Designing a nanobody against a Budviciaceae carrier domain

The target is a carrier domain-containing protein from Budviciaceae, possibly just one domain of it. Its site spans helices and loops, with a hydrophobic patch and several acidic side chains.

Target sequence: MDYLQQSKTILSGCLSVPVDRIEADSTLEGLKPGLDSVTFASIMMEVERRVKKEVPAAEWLDLETAADLARILERHGRE

Starting nanobody sequence: QVQLVESGGGLVQAGGSLRLSCAASGRTFSTRVMGWFRQAPGKEREFVAAIYKSDGSTYYADSVKGRFTISRDNAKNTVYLQMNSLKPEDTAVYYCAAQRYGIFLSDPEWYRYWGQGTQVTVSS

Predicted complex (target, then binder):
């Protein structure tokens, strides 16, 4: 399981950024300046579609980087 | 990384007015919405009002529509809550709050940053 690669794939699709431009420490705001609520919701929806459950609000509050998103995927991913 | 400080609370007679202020400092560019919640003794924290920093769009709880007005001063990183026609049932601790992504505006779980609260007491 490469959760960082899954994170980059999700961000690439939702932010319209080439996957090879995304690093673990890339911030969502840095990848897409002015990130709006619709785009953030699409990231949430894609994560929840993959892990097949709602992710609690507390998990999203500190999300800043691709690595942070990878940690959410790992914590809630299917084993 | 964002600090919020409320002021303007106090004791007021029913029918009166108060203006609350919330000054934000720190990494305020990372928040898209600021809002107000309140909590009366024995009750859950409830949404009052919210405002988007980008375009000034506002959202109100039904119980305060027409009586309360949220506004902003982006240069000072400050939001205000003008409370008119106050009723005893408006008595509560009022909390300023901010969230990064601007979604689910009435849900307190989506607000990352909270002030310590200011007491508003409306006497009959």

Numbering runs sequentially along each chain, without an antibody scheme. All structures and binding effects here are computed and would need experiments to confirm them.

Initially, the nanobody's CDR3 loop sets Tyr101, Ile103 and Trp110 around target Phe40. Its Arg100 and Arg112, with Arg32 in CDR1, form salt bridges to target Glu64, Asp62 and Glu29, respectively. Each mutant is built on and compared with the reference, the best design so far.

1. What happens when the nanobody's Ile103 goes to His and Trp110 to Met? The pair is predicted to impair binding. Ile103 lay against target Ser37 and Phe40, while Trp110 covered target Phe40, Met44, Ala57 and Trp60. The mutant cannot be placed reliably, but a polar histidine and a slimmer methionine plausibly cover this greasy surface less well.

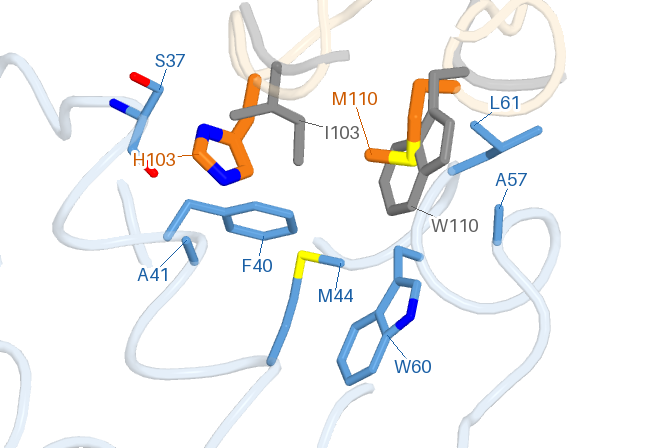
Ile103 to His and Trp110 to Met near target Phe40, Met44 and Trp60, with old side chains gray, new ones orange and target residues blue. Here and below, any dashes link polar atoms that lie close in one sampled model; only those that persist from model to model count as bonds in the text.

2. How does CDR3 take Tyr101 to Leu, Ile103 to Met, Phe104 to Leu and Arg112 to Lys? These substitutions are predicted to destabilize the complex. Tyr101 packed against target Leu35 and Phe40 and hydrogen-bonded to the target's Leu63 backbone, which leucine's side chain cannot do. Phe104 only grazed target Met44, and Arg112 paired with target Asp62. No dependable pose emerges to show which change matters.

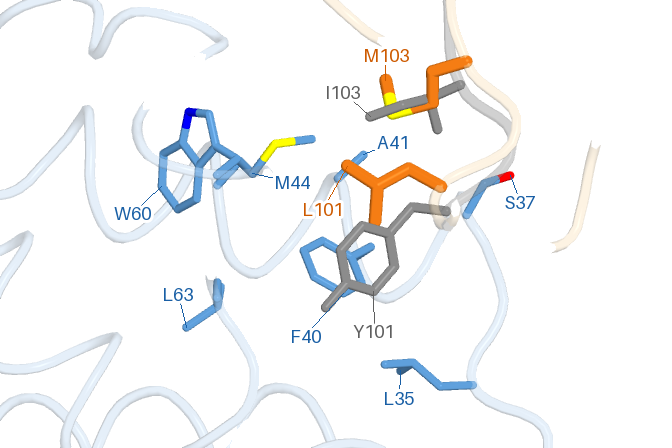
Tyr101 to Leu and Ile103 to Met beside target Leu35, Phe40 and Leu63.

3. What about Arg32 to Asn, Arg100 to Tyr and Tyr101 to Ile? Together they are predicted to impair binding, and the pose becomes uncertain. The nanobody gives up the positive charges that met target Glu29 and Glu64, along with the aromatic ring against target Phe40. Any of these losses could contribute.

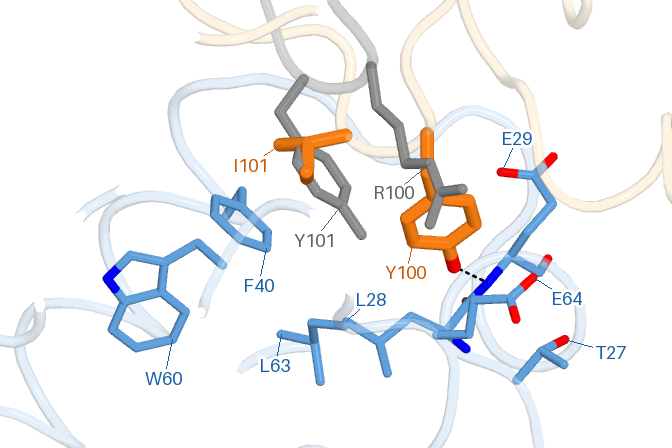
Tyr101 to Ile and Arg100 to Tyr near target Glu29, Phe40 and Glu64.

4. Suppose Arg32 goes to Lys, Tyr101 to Leu and Ile103 to Met: what follows? Binding is predicted to stay about the same, so the reference stands. Lys32 keeps a hydrogen bond to the target's Leu35 backbone, and Leu101 and Met103 still pack against target Phe40. The salt bridges to target Glu29 and Glu64 disappear, as do position 101's contacts with target Leu35 and Leu63. The contacts do not explain why this costs so little.

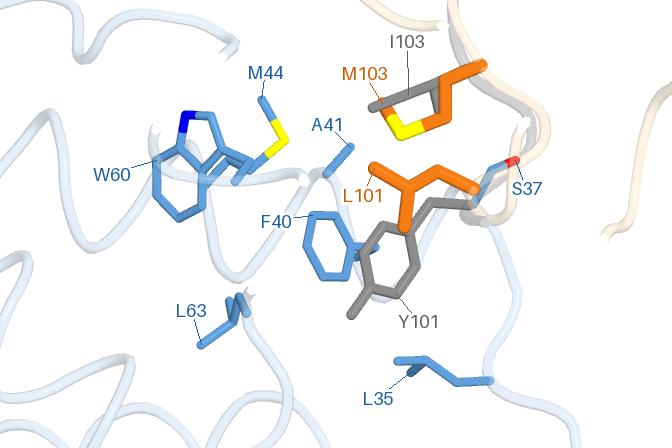
Tyr101 to Leu and Ile103 to Met among target Leu35, Ser37 and Phe40.

5. Does it matter if Tyr101 goes to Met and Ile103 to Tyr? It does: the mutant is predicted to destabilize the complex. Both nanobody positions bordered target Phe40. Methionine lacks the hydrogen-bonding hydroxyl at 101, though so did the tolerated leucine, so crowding by tyrosine at 103 is a possibility. Without a trustworthy pose, that remains a guess.

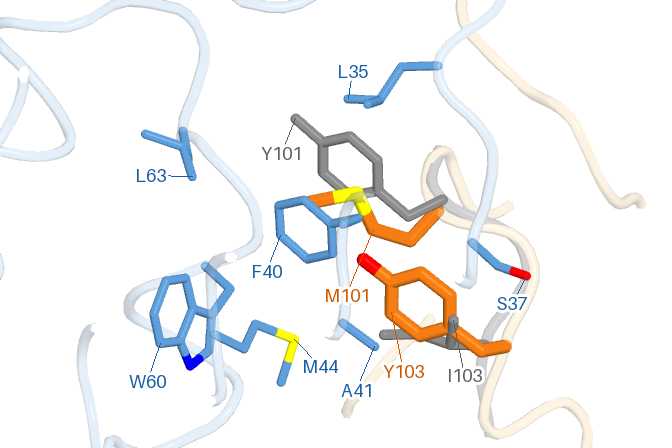
Tyr101 to Met and Ile103 to Tyr, overlaid on the earlier pose near target Ser37 and Phe40.

6. What does Arg112 to Asn do alone? This single substitution is predicted to impair binding. The nanobody's arginine lay along target Leu61 and formed a salt bridge with target Asp62. The new pose is unresolved, but a short, neutral asparagine probably supplies neither the reach nor the charge this edge of the site favors.

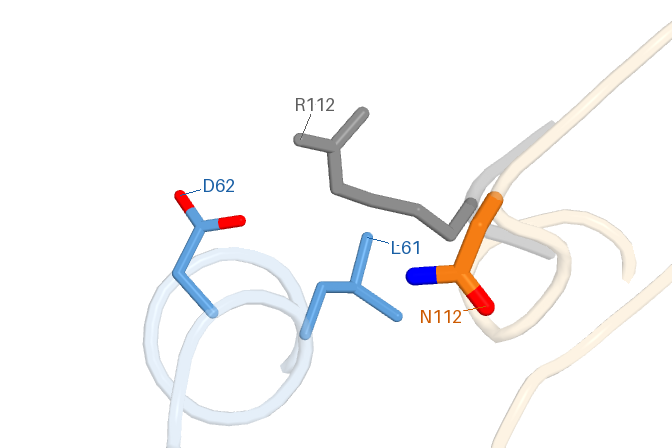
Arg112 to Asn beside target Leu61 and Asp62.

7. And if Gly102 goes to Tyr and Arg112 to Tyr? The change is predicted to destabilize the complex, leaving no clear pose. Gly102 just brushed target Ser37, where a ring may not fit. Tyr112 also lacks the charge to pair with target Asp62, which could account for the result by itself.

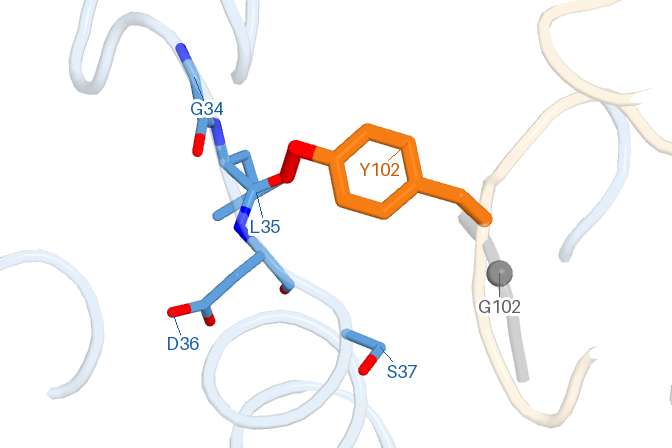
Gly102 to Tyr beside target Leu35, Asp36 and Ser37.

8. What comes of Arg32 to Lys with Ile103 to Val? The combination is predicted to improve binding and becomes the reference. Lys32 retains the salt bridge to target Glu29 and the hydrogen bond to the target's Leu35 backbone, though it no longer packs against that leucine. The smaller Val103 still meets target Ser37 and Phe40. Such similar contacts leave the gain unexplained, and neither substitution can take the credit alone.

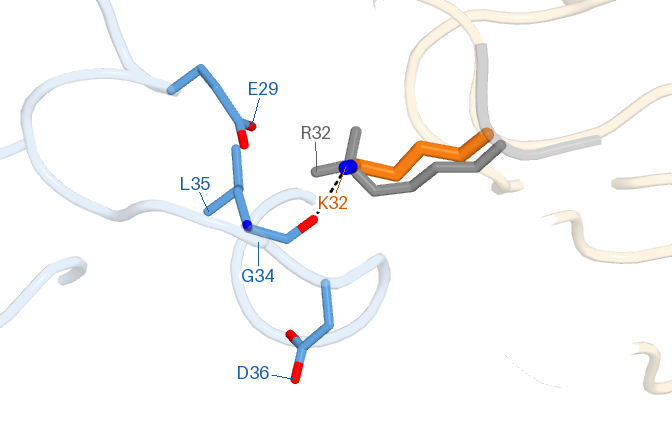
Arg32 to Lys near target Glu29, Leu35 and Asp36.

9. How does the nanobody respond to Tyr101 to Trp? The substitution is predicted to improve binding greatly, and this mutant is the new reference. Tryptophan keeps the packing against target Leu35 and Phe40 and extends it to target Leu63. Its side chain hydrogen-bonds to the backbone of target Trp60, replacing tyrosine's bond to Leu63, and the backbones of Trp101 and Gly102 bond to target Ser37. Nanobody Phe104 now packs against target Met44, and Lys32 against target Asp36. The larger ring seems to seat the loop better, outweighing lost salt bridges from nanobody Arg27 to target Glu64 and from Lys32 to target Glu29.

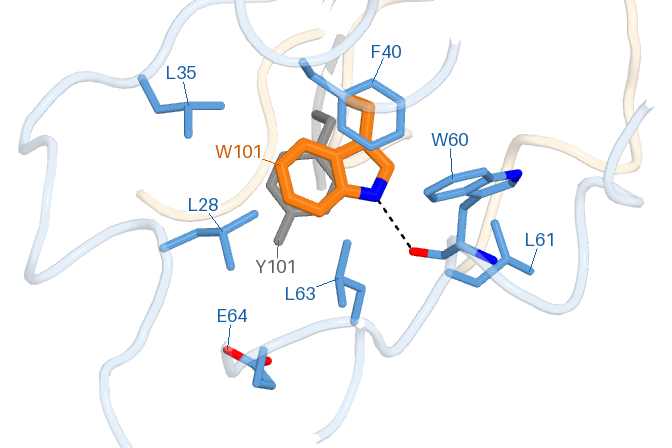
Tyr101 to Trp among target Leu35, Phe40, Trp60 and Leu63.

10. What of Tyr52 to Leu, Arg100 to Leu and Trp110 to Phe? These are predicted to destabilize the complex severely, and no reliable pose is found. Tyr52, in CDR2, hardly reached target Ser37, so the other substitutions are likelier causes. Leucine cannot reproduce Arg100's bonds to target Glu64 and the Leu63 backbone, and phenylalanine offers the hydrophobic patch less surface than Trp110.

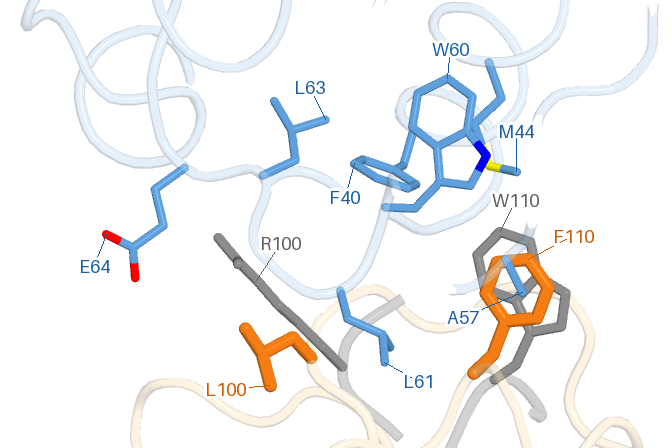
Trp110 to Phe and Arg100 to Leu near target Phe40, Trp60 and Glu64.

11. Where do Lys32 to Leu, Arg100 to His and Arg112 to Tyr lead? The set is predicted to impair binding sharply. The original nanobody side chains met target Asp36, Glu64 and Asp62, respectively, and their replacements are all largely uncharged. The mutant's placement is uncertain, but stripping positive charge from an interface this acidic is a plausible cause.

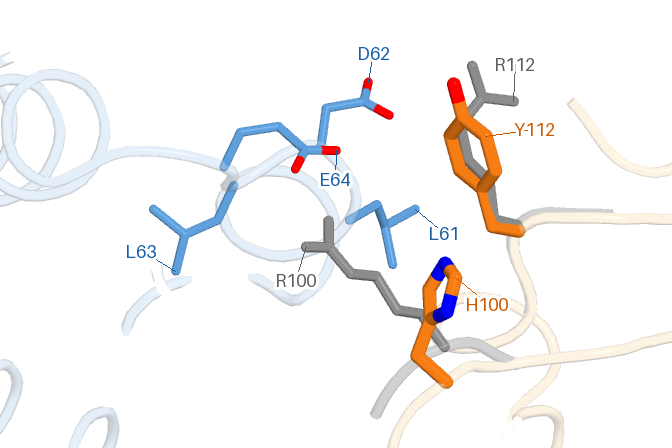
Arg100 to His and Arg112 to Tyr, overlaid on the earlier pose by target Asp62 and Glu64.

12. How do Tyr52 to Phe, Arg100 to Asp and Glu109 to Trp fare? They are predicted to destabilize the complex greatly. Tyr52 made only glancing contact with target Ser37, as did Glu109 with target Ala57 and Leu61. Asp100 reverses the charge facing target Glu64, so repulsion is a reasonable suspect, although no firm pose confirms it and the bulky Trp109 may contribute.

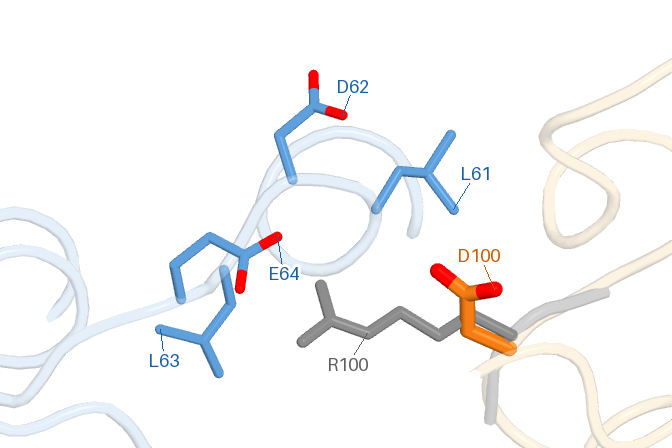
Arg100 to Asp, overlaid on the earlier pose beside target Leu63 and Glu64.

13. What results from Ser30 to Arg, Tyr52 to Arg and Glu109 to Asp? This mutant is predicted to stabilize the complex and takes over as the reference. In CDR1, Ser30 had no lasting target contact, whereas Arg30 forms a salt bridge with target Glu64. Arg52 turns a faint contact with target Ser37 into a hydrogen bond, while Asp109 still only skims target Ala57 and Leu61. The arginines suit an acidic surface and may explain the gain, but neither is tested alone.

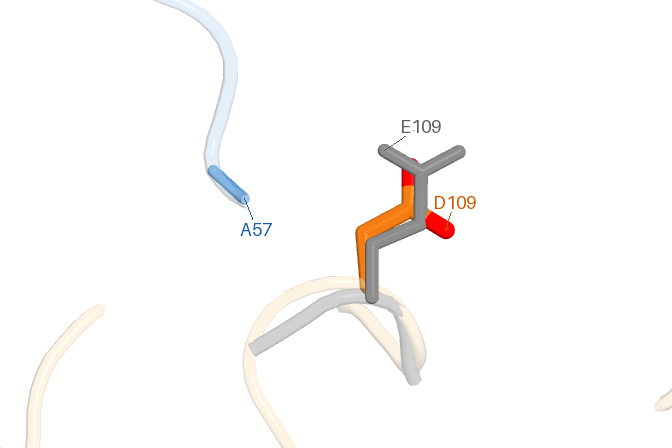
Glu109 to Asp near target Ala57.

14. What is the effect of Arg100 to His with Trp101 to Phe? The pair is predicted to impair binding heavily, with no settled pose. In the reference, Arg100 bridges target Glu29 and Glu64, a job for which histidine is short and mostly neutral. Phenylalanine remains aromatic but lacks the ring NH that can bond to the target's Trp60 backbone.

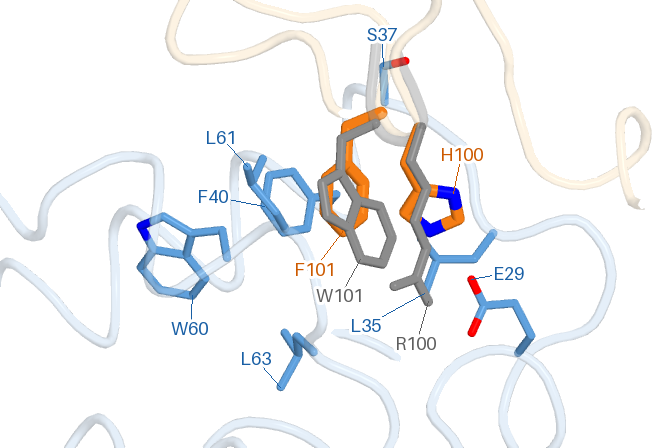
Trp101 to Phe and Arg100 to His, overlaid on the earlier pose near target Glu29, Phe40 and Trp60.

15. What if the nanobody's Phe29 goes to Ser, Thr31 to Ile, Ser57 to Thr and Gln99 to Asn? The group is predicted to improve binding and is carried forward as the reference. These positions, spread across all three CDRs, make no steady target contact before or after. An effect on loop shape is conceivable, but the contacts offer no explanation.

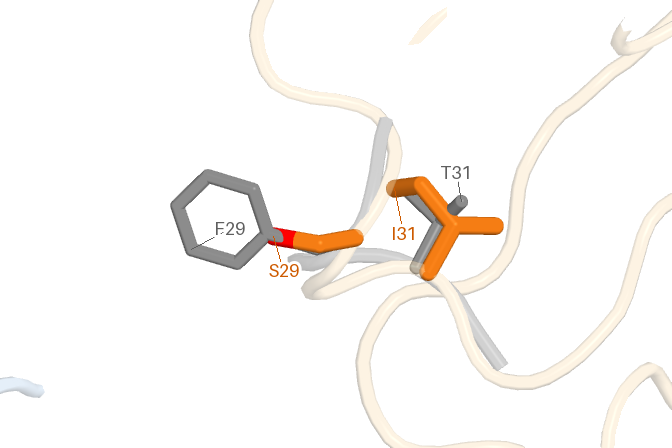
Phe29 to Ser and Thr31 to Ile, with no target residue close enough to draw.

16. What do Lys32 to Glu and Arg112 to Ser bring? They are predicted to destabilize the complex. Glu32 loses lysine's hydrogen bond to the target's Leu35 backbone and its packing against target Asp36, merely grazing target Ser37. Ser112 scarcely reaches target Leu61 and has no salt bridge to target Asp62. Both changes make the nanobody more negative, which probably suits this site poorly.

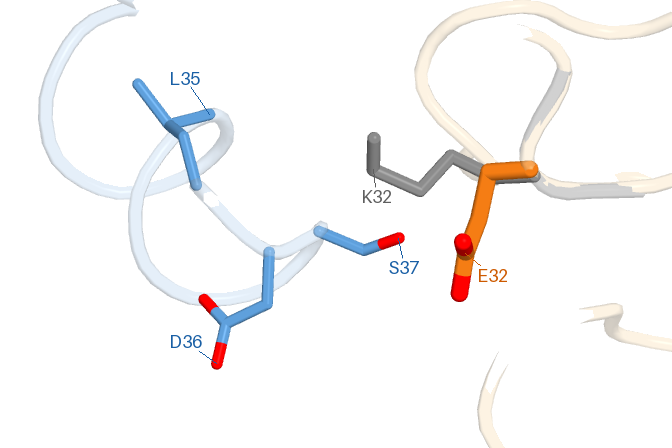
Lys32 to Glu beside target Leu35, Asp36 and Ser37.

17. How does Gly102 to Glu play out? On its own it is predicted to impair binding severely. The glycine's backbone hydrogen bond to target Ser37 gives way to a faint contact. The nanobody also loses Arg30's salt bridge to target Glu29, Lys32's packing against target Asp36 and Arg52's bond to target Ser37. These wider losses suggest that a side chain here disturbs the loop's fit, perhaps worsened by its negative charge.

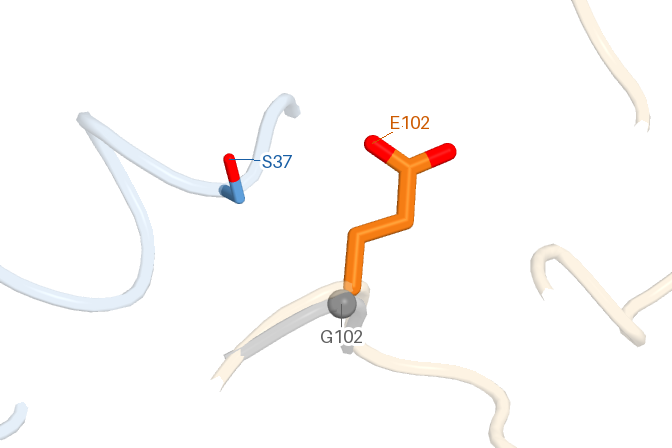
Gly102 to Glu next to target Ser37.

The best design is mutant 15, which carries the substitutions of mutants 8, 9 and 13 as well as its own. It has a confidently modelled interface and is predicted to bind far better than the starting nanobody.

Final nanobody sequence: QVQLVESGGGLVQAGGSLRLSCAASGRTSRIKVMGWFRQAPGKEREFVAAIRKSDGTTYYADSVKGRFTISRDNAKNTVYLQMNSLKPEDTAVYYCAANRWGVFLSDPDWYRYWGQGTQVTVSS

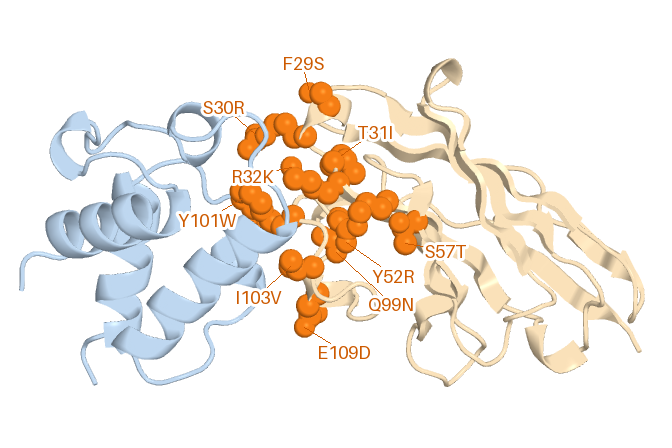
The final complex, with the target pale blue, the nanobody pale orange and side chains that differ from the start as orange spheres.

For this target, the predictions favor a hydrophobic core ringed by positive charge. The clearest gain is nanobody Trp101, which packs against target Leu35 and Phe40 and hydrogen-bonds to the target's Trp60 backbone. Trp110 covers target Phe40, Met44, Ala57 and Trp60, although it is never varied alone. A modest aliphatic residue such as valine suits position 103, and glycine at 102 keeps the backbone close to target Ser37.

Around that core, the predictions favor nanobody Arg112 against target Leu61 and Asp62, and Arg30 and Arg100 toward target Glu29 and Glu64. Lys32 and Arg52 add hydrogen bonds to the target's Leu35 backbone and Ser37, respectively. They argue against adding a side chain at 102 or removing the charge at 112. With less certainty, since these changes come only in combinations, they also disfavor replacing Arg100, shrinking either tryptophan or putting an acidic residue at 32.